Mutating a nanobody against a Xanthomonadaceae regulator of ribonuclease activity B domain protein

The starting design is a 119-residue nanobody that lays its CDR3 loop along a strand of the target, a regulator of ribonuclease activity B domain-containing protein, while CDR1 and CDR2 lean on a helix.

Target: MNSLEDIRALFADLREQTDWNVDGPLTWGYYFTDTSRERLKPLADHLAANGYRFVELYATEDNKRYFLHMERIERLRPETLFNRNQQMEALAAEFGVETFDGIDVEGPPG

Starting nanobody: QVKLEESGGGLVQAGRSLRLSCAASEHLFKLYDMGWFRQAPGKERESVAVIDWRSGSTSYADSVKGRFTISRDNAKKTLYLQMNSLKPEDTAVYYCAAKRIYRKFLLSWGQGTQVTVSS

Structure prediction before any mutation:
């Protein structure tokens, strides 16, 4: 899991590299991974019922690993994102999902 | 998804130099740990050089230390591998790889560029 210092650096880098309003809503992505597609489905359903949008559940080319991509448009600060990552780690463990793979970010909704 | 394109490979005599380039399509280029890997015929793909996104710290396989230098140009969104004092043993397909720093798994590989070193 990334440290709060790493997440603060993420926000600084976004300000430097983009013309986005980094303090406003961005499209935040959350990724989970497991070798079992079936373990990911209940987690996806839970997140969808709690305000996250399902984007994709896809396999590696060799079909040995699956990734769940969920997203939400929201305003986050480094501290709230750090806490969100801890919540996602805990949620993965609750659903028996092998790994919270991490996050991604895209610009403001169009 | 970042797209990676390697270039600069070719046939070169032992003792000479080549510079590989890896162009990235993503404007958040600094937010990737990046590296060069290679795969010789009949062998597994191996790490050659890696650069850390925050510190710029580099690490190298023992077989290339002192001869190869990894670097990046964030403005050009390009990763480089300077390969000096090439040996026949360096013959391989060289791959660029990028991993988003807040993801645990590698995101992308390039298609590879062939380097062939003749004696």
């Amino acid at each position: 899991m990334n440290s709060l210092e790493d997440i603060r650096a993420l926000f600084a880098d976004l300000r430097e590299q983009t013309d986005w309003n980094v303090d406003g809503p961005l499209t935040w992505g959350y990724y989970f991974t497991d070798t079992s597609r079936e373990r990911l489905k209940p987690l996806a359903d839970h997140l969808a019922a709690n305000g996250y949008r399902f984007v994709e559940l896809y396999a590696t080319e060799d079909n040995k690993r699956y990734f769940l991509h969920m997203e939400r448009i929201e305003r986050l600060r480094p501290e709230t994102l750090f806490n969100r990552n801890q919540q996602m780690e805990a949620l993965a463990a609750e659903f028996g999902v092998e790994t919270f793979d991490g996050i991604d970010v895209e610009g403001p909704p169009g | 998804q970042v797209k990676l394109e390697e270039s600069g490979g070719g046939l070169v005599q032992a003792g000479r130099s080549l510079r590989l380039s890896c162009a990235a399509s993503e404007h958040l280029f600094k937010l990737y740990d990046m590296g060069w890997f290679r795969q010789a015929p009949g062998k597994e793909r191996e790490s050659v050089a890696v650069i850390d996104w925050r510190s710029g710290s580099t690490s190298y396989a023992d077989s290339v230390k002192g001869r190869f230098t990894i670097s990046r140009d964030n403005a050009k969104k390009t990763l480089y591998l300077q390969m000096n004092s090439l040996k026949p043993e360096d013959t391989a397909v060289y791959y660029c790889a990028a991993k988003r720093i807040y993801r645990k798994f590698l995101l992308s590989w390039g298609q590879g560029t062939q380097v062939t070193v003749s004696s």

Residues are numbered sequentially along each chain, not by an antibody scheme. In CDR3, Tyr102, Lys104 and Phe105 make main-chain hydrogen bonds to target Ile103 or Asp101, while Arg100, Arg103 and Lys104 form salt bridges with target Asp104, Asp101 and Glu89, respectively. The binder's Leu28, Lys30, Leu31 and Arg54 meet the helix between target Ala9 and Gln17.

Every structure and binding outcome here is a computed prediction, not a measurement. Each step mutates the baseline, the best nanobody so far, and is compared with it.

1. The binder's Tyr102 rests against target Leu10 and Ile103. Is Tyr102→Glu predicted to gain affinity? No, predicted affinity falls steeply, and no reliable complex emerges. A charge is probably unwelcome beside these hydrophobic side chains.

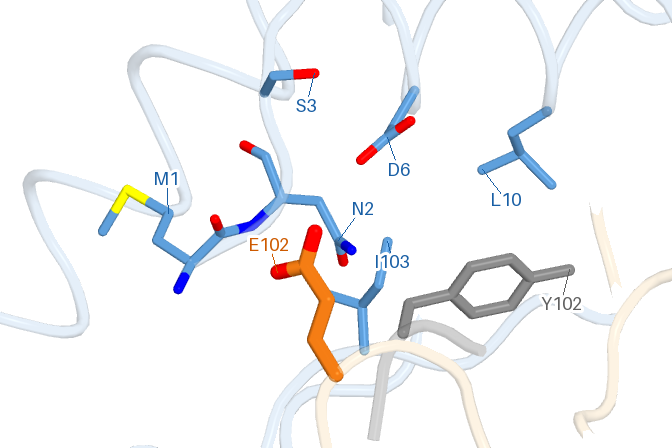
Tyr102→Glu, laid onto the earlier pose near target Leu10 and Ile103, with the old side chain gray, the new one orange and target residues blue. Throughout, dashed lines are the polar contacts of just the one model drawn; the text follows the consensus of the predictions, so the two can differ.

2. The binder's Arg54 touches target Ala9, Lys104 engages target Glu89 and Asp101, and Phe105 covers target Thr33, Arg65 and Phe67. Do Arg54→Thr, Lys104→Thr and Phe105→Tyr together help, hurt or do neither? They hurt predicted binding badly, leaving the placement uncertain. The lost positive charges may matter on this acidic surface, but no mutation can be singled out.

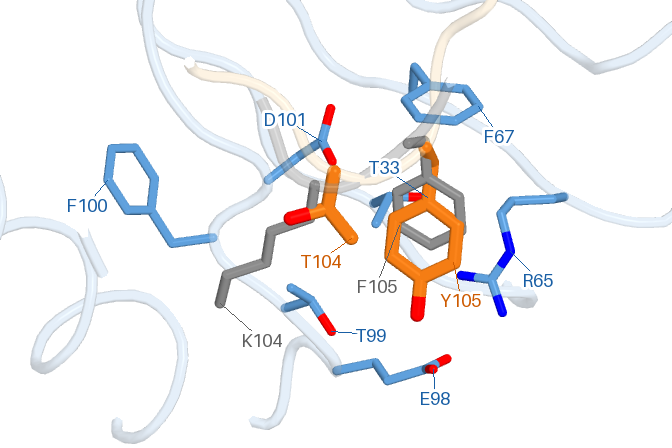
Phe105→Tyr and Lys104→Thr near target Thr33, Phe67 and Asp101.

3. The binder's Leu106 has no lasting contact with the target. Is predicted binding diminished by Leu106→Gly? No, it is enhanced, and this becomes the baseline. Gly106 only grazes target Phe67, while the binder's His27 gains contact with target Trp20. Glycine may let the loop settle more comfortably, though the contacts do not establish why.

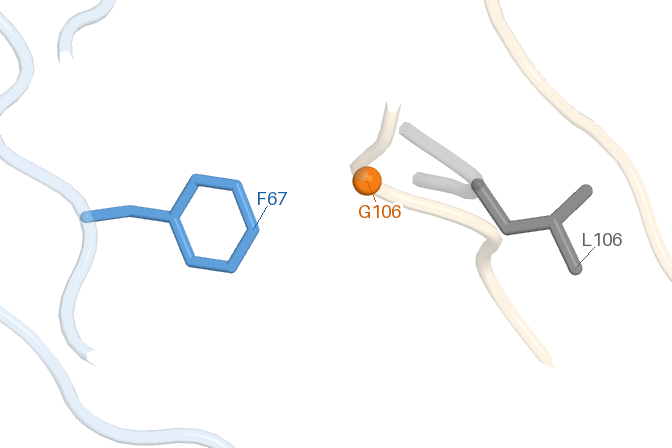
Leu106→Gly near target Phe67, with the old binder laid onto the new pose.

4. The binder's Lys30 lies against target Gln17. Does Lys30→Ser cost any predicted binding? No, it roughly holds, and the baseline stays. Serine hydrogen-bonds to the same glutamine, so the long, charged side chain seems dispensable.

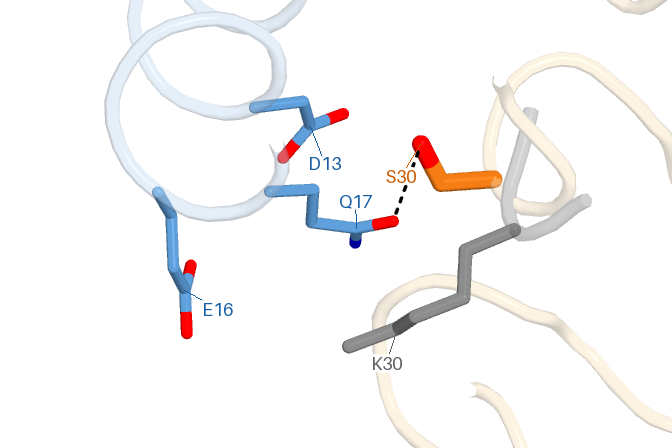
Lys30→Ser beside target Asp13, Glu16 and Gln17.

5. The binder's Arg103 touches target Tyr31 and Ile103 and forms a salt bridge with target Asp101. What is the net effect of Arg103→Lys? A net loss in predicted binding. Lysine keeps only the contact with target Tyr31. Charge alone is apparently insufficient: arginine's broad, flat guanidinium group may be needed to meet the ring and the carboxylate at once.

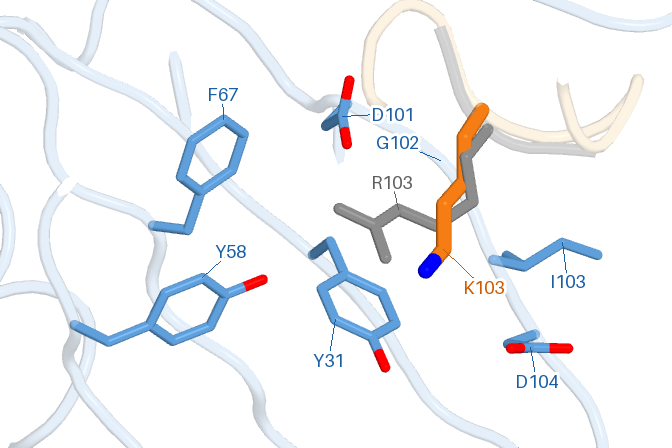
Arg103→Lys among target Tyr31, Asp101 and Ile103.

6. The binder's Phe105 contacts target Thr33, Phe67, Thr99 and Asp101. Does Phe105→Leu send predicted binding up or down, or leave it flat? About flat, so the baseline stays. Leucine touches target Arg65 and Phe67 and keeps the main-chain hydrogen bond to target Asp101, suggesting that a ring is unnecessary here.

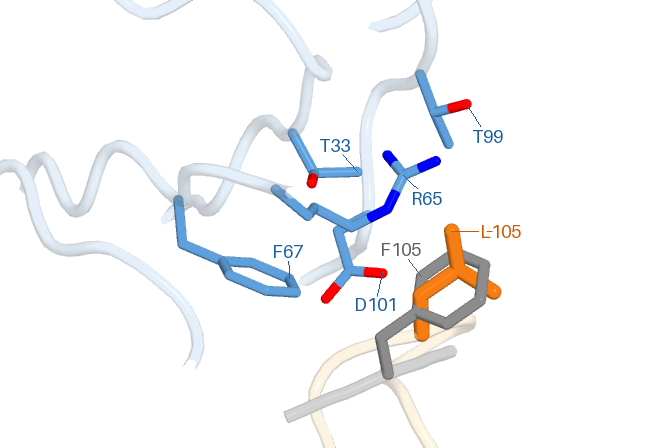
Phe105→Leu near target Arg65, Phe67 and Asp101.

7. The binder's His27 and Leu28 both touch target Trp20, and Arg103 pairs with target Asp101. Do His27→Ile, Leu28→Glu and Arg103→Trp together raise predicted affinity? No, they reduce it greatly, and the nanobody has no dependable position. Losing the arginine is a plausible cause, given step 5, but the CDR1 mutations may contribute.

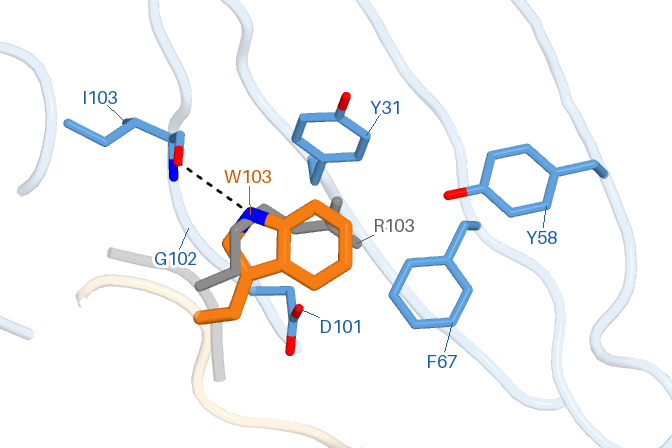
Arg103→Trp near target Tyr31, Tyr58 and Asp101.

8. The binder's Lys104 lies against target Asp101 and hydrogen-bonds to it through the main chain. Is Lys104→Tyr helpful, harmful or neutral? Very harmful to predicted binding. Tyrosine keeps those bonds and adds one to the backbone of target Met1, although binder His27 leaves target Trp20. These changes hardly explain so large a loss; lysine's charge may matter near the acidic strand.

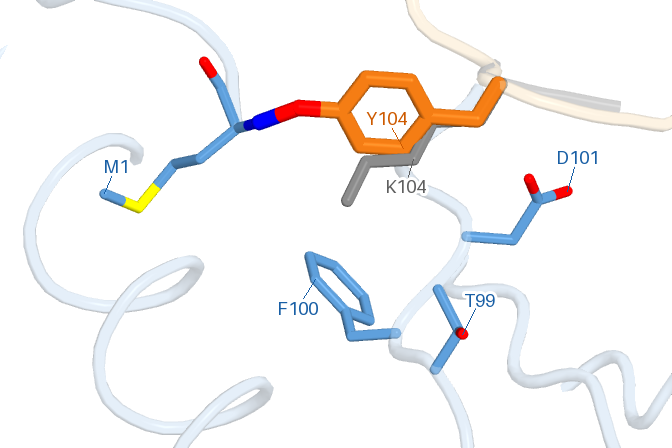
Lys104→Tyr near target Met1 and Asp101.

9. The binder's Arg100 forms a salt bridge with target Asp104. Does Arg100→Asn diminish predicted binding? No, it enhances it, and the mutation joins the baseline. Asparagine hydrogen-bonds to the backbone of target Ile103. The binder's Gln1 and Arg103 also reach target Tyr58, and Tyr102 bonds to target Asn2. A short polar side chain probably seats the loop better against the strand, outweighing the salt bridge.

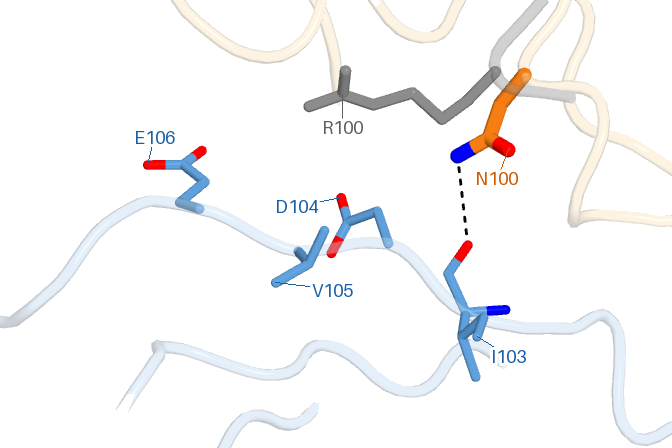
Arg100→Asn beside target Ile103 and Asp104.

10. The binder's Leu31 touches target Leu14, Ile101 brushes target Asn2, and Phe105 covers target Thr33, Arg65 and Phe67. Is there a predicted cost to combining Leu31→Tyr, Ile101→Ser and Phe105→Thr? Yes, some binding is lost. The new tyrosine finds no stable partner, the serine still only brushes target Asn2, and the threonine touches target Phe67 and bonds to target Asp101. Lost hydrophobic contact may contribute, but the effects cannot be separated.

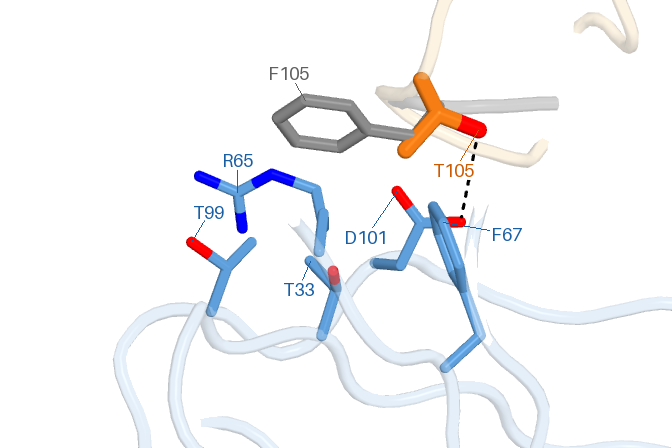
Phe105→Thr near target Thr33, Phe67 and Asp101.

11. The binder's Trp53 lies on target Asp13 and Gln17, Tyr102 lies on target Asn2, Asp6 and Leu10, and Gly106 has no steady partner. What is the net effect of Trp53→Tyr, Tyr102→Trp and Gly106→Leu? Predicted binding declines. Tyr53 hydrogen-bonds to target Asp13, Trp102 extends to target Ile7, and Leu106 stays unengaged. However, the binder's Asn100 and Arg103 lose their bonds to target Ile103 and Tyr58. Reversing step 3 could account for some of the decline.

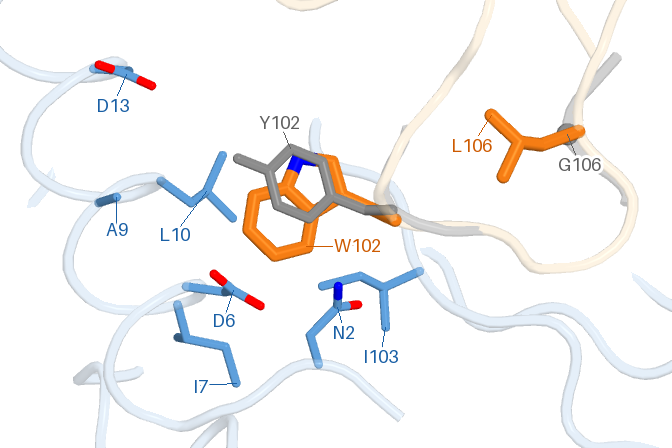
Tyr102→Trp and Gly106→Leu, with target Asp6, Ile7, Leu10 and Ile103.

12. The binder's Lys30 and Trp53 both touch target Gln17, while Arg103 bonds to target Tyr58 and Asp101. Up, down or flat: where do Lys30→Tyr, Trp53→Arg and Arg103→Val take predicted binding? Far down. Tyr30 touches target Thr18, and Arg53 forms a salt bridge with target Asp13. Val103 keeps contact with target Tyr31 but cannot make arginine's polar bonds, a likely though unisolated cause.

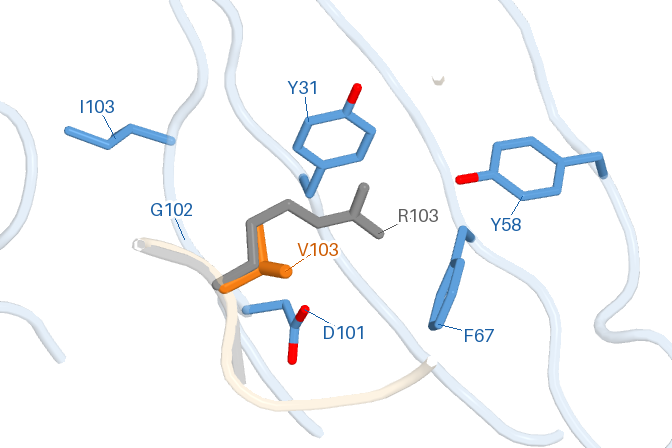
Arg103→Val among target Tyr31, Tyr58 and Asp101.

13. The binder's Tyr102 contacts target Asn2, Asp6 and Leu10 and pairs its backbone with that of target Ile103. Does Tyr102→Ile improve predicted affinity? No, it reduces it. Isoleucine touches target Ile103 but loses the backbone pairing and the helix contacts, so hydrophobicity alone appears insufficient.

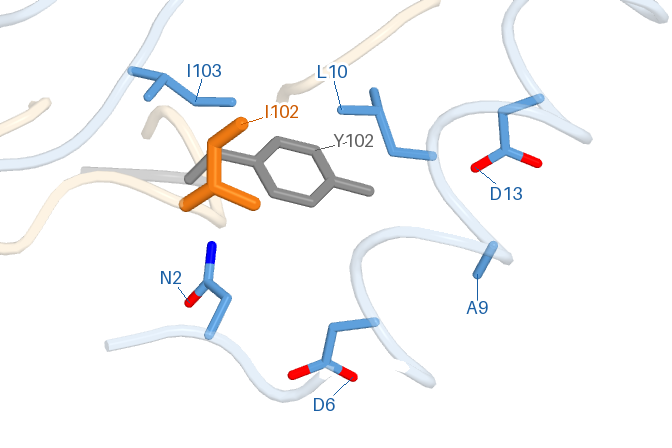
Tyr102→Ile near target Asn2, Leu10 and Ile103.

14. The same binder tyrosine spans the target's helix and strand. Does Tyr102→Asn help, hurt or prove neutral? It is about neutral for predicted binding, and tyrosine stays. Asparagine also gives up the helix contacts, but preserves the backbone pairing with target Ile103 and hydrogen-bonds to target Asn2. An uncharged polar group can apparently make up for the ring.

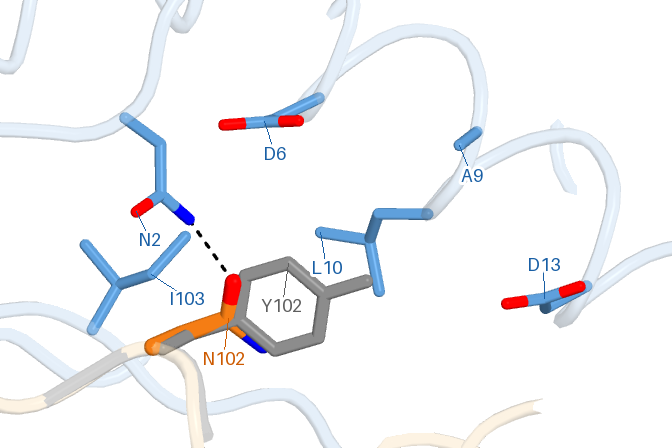
Tyr102→Asn near target Asn2, Asp6 and Ile103.

15. The binder's Leu28 skims target Val105 and Glu106, Lys30 bonds to the backbone of target Gln17, and Phe105 covers target Thr33, Arg65 and Phe67. Is predicted binding diminished by Leu28→Ser, Lys30→Leu and Phe105→Glu together? No, it is enhanced, and all three enter the baseline. Ser28 hydrogen-bonds to target Glu106, Leu30 nestles against target Thr18 and Trp20, and Glu105 retains contact with target Phe67 and Asp101. The binder's Tyr102 gains hydrogen bonds to the backbone of target Asp6 and Leu10. Better anchoring of CDR1 is plausible, but the credit belongs to the set.

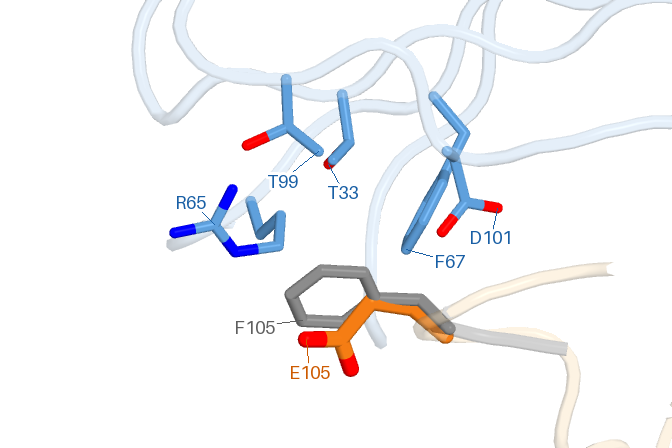
Phe105→Glu near target Arg65, Phe67 and Asp101.

16. The binder's Trp53 touches target Asp13 and Gln17, Asn100 bonds to target Ile103, and Glu105 meets target Phe67 and Asp101. Do Trp53→Tyr, Asn100→Arg and Glu105→Asp cost any predicted binding? Yes, a great deal. The nanobody shifts, Tyr53 and Asp105 disengage, and its Gln1 and Ser28 lose their hydrogen bonds. Arg100 regains the salt bridge to target Asp104, yet step 9 suggests this reversal is part of the problem.

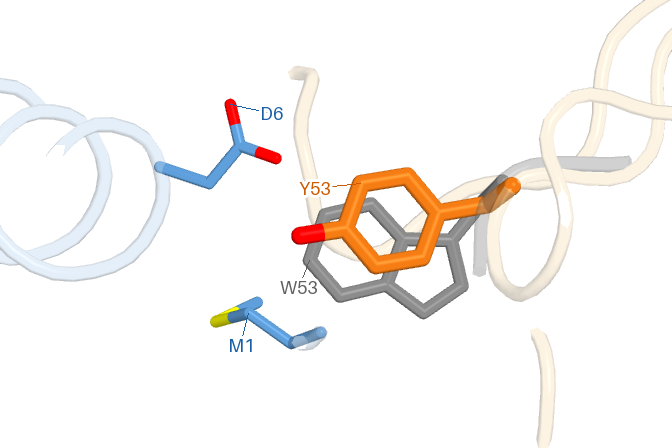
Trp53→Tyr with target Met1 and Asp6, the old binder laid onto the new pose.

17. The binder's Tyr102 now hydrogen-bonds to the backbone of target Asp6 and Leu10. What is the net effect of Tyr102→Phe? A loss in predicted binding. Phenylalanine keeps the ring contacts and the pairing with target Ile103, but those helix bonds and the bond to target Asn2 disappear. The hydroxyl probably matters, consistent with polar asparagine faring better than isoleucine.

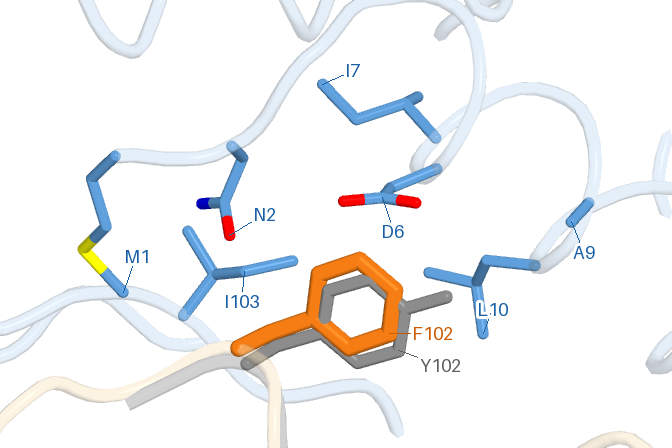
Tyr102→Phe beside target Asp6, Ile7, Leu10 and Ile103.

18. The binder's Tyr102 sits between target Leu10 and Ile103. Does Tyr102→Arg move predicted binding up, down or not at all? Sharply down. The nanobody adopts a different pose, with Arg102 against target Tyr31 and Asp101, the former partners of binder Arg103. Together with step 1, this suggests that the original site tolerates neither charge.

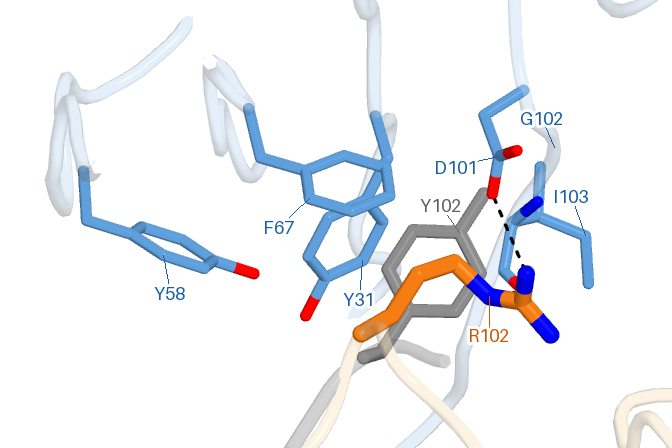
Tyr102→Arg near target Tyr31 and Asp101, with the old binder laid onto the new pose.

19. The binder's Ser28 bonds to target Glu106, Leu31 touches target Leu10, Asp104 and Val105, and Arg103 bonds to target Tyr58 and Asp101. Do Ser28→Ile, Leu31→Glu and Arg103→Lys together gain affinity? No, predicted affinity drops heavily, with no trustworthy arrangement of the chains. The lysine was already unfavorable alone; removing serine's hydroxyl and putting a carboxylate near target Asp104 may add to the damage.

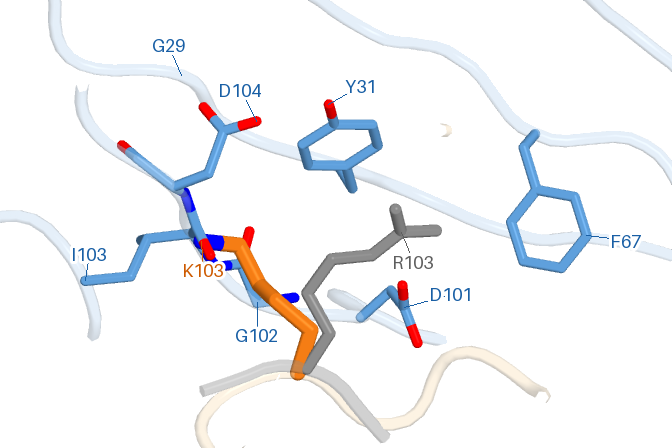
Arg103→Lys, laid onto the earlier pose near target Tyr31 and Asp101.

The best design is the one from step 15, carrying Leu28→Ser, Lys30→Leu, Arg100→Asn, Phe105→Glu and Leu106→Gly. It is predicted to bind far better than the start, with a confidently modelled interface.

Final nanobody: QVKLEESGGGLVQAGRSLRLSCAASEHSFLLYDMGWFRQAPGKERESVAVIDWRSGSTSYADSVKGRFTISRDNAKKTLYLQMNSLKPEDTAVYYCAAKNIYRKEGLSWGQGTQVTVSS

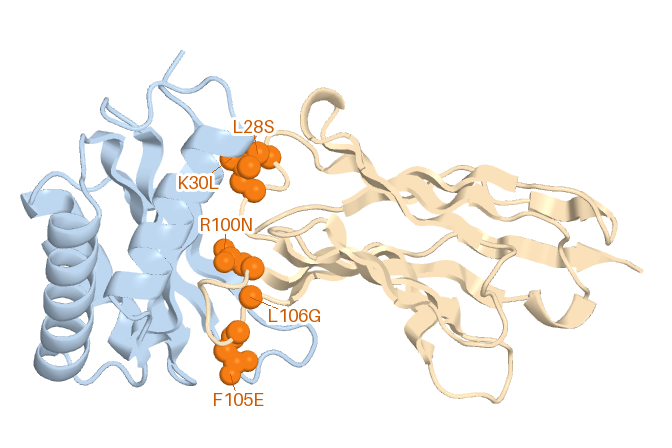
The whole final complex, with the target pale blue, the binder pale orange and side chains that differ from the start as orange spheres.

The predictions favor a CDR3 whose main chain hydrogen-bonds to the target strand at Asp101 and Ile103. On the binder, they favor asparagine at 100, an uncharged, hydrogen-bonding tyrosine or asparagine at 102, arginine at 103 to meet target Tyr31, Tyr58 and Asp101, lysine at 104 and glycine at 106. Position 105 seems more permissive, with phenylalanine, leucine and glutamate all keeping the backbone bond.

Around that core, the favored binder offers Ser28 to target Glu106, Leu30 to target Trp20, Leu31 to target Leu10 and Val105, and Trp53 to the helix, although none of these choices was tested alone. The predictions argue against charged or purely hydrophobic side chains at binder position 102, replacing Arg103 even with lysine, and tyrosine at 104. They also caution against assuming that every salt bridge helps: at binder position 100, a short amide bonded to the target backbone is preferred.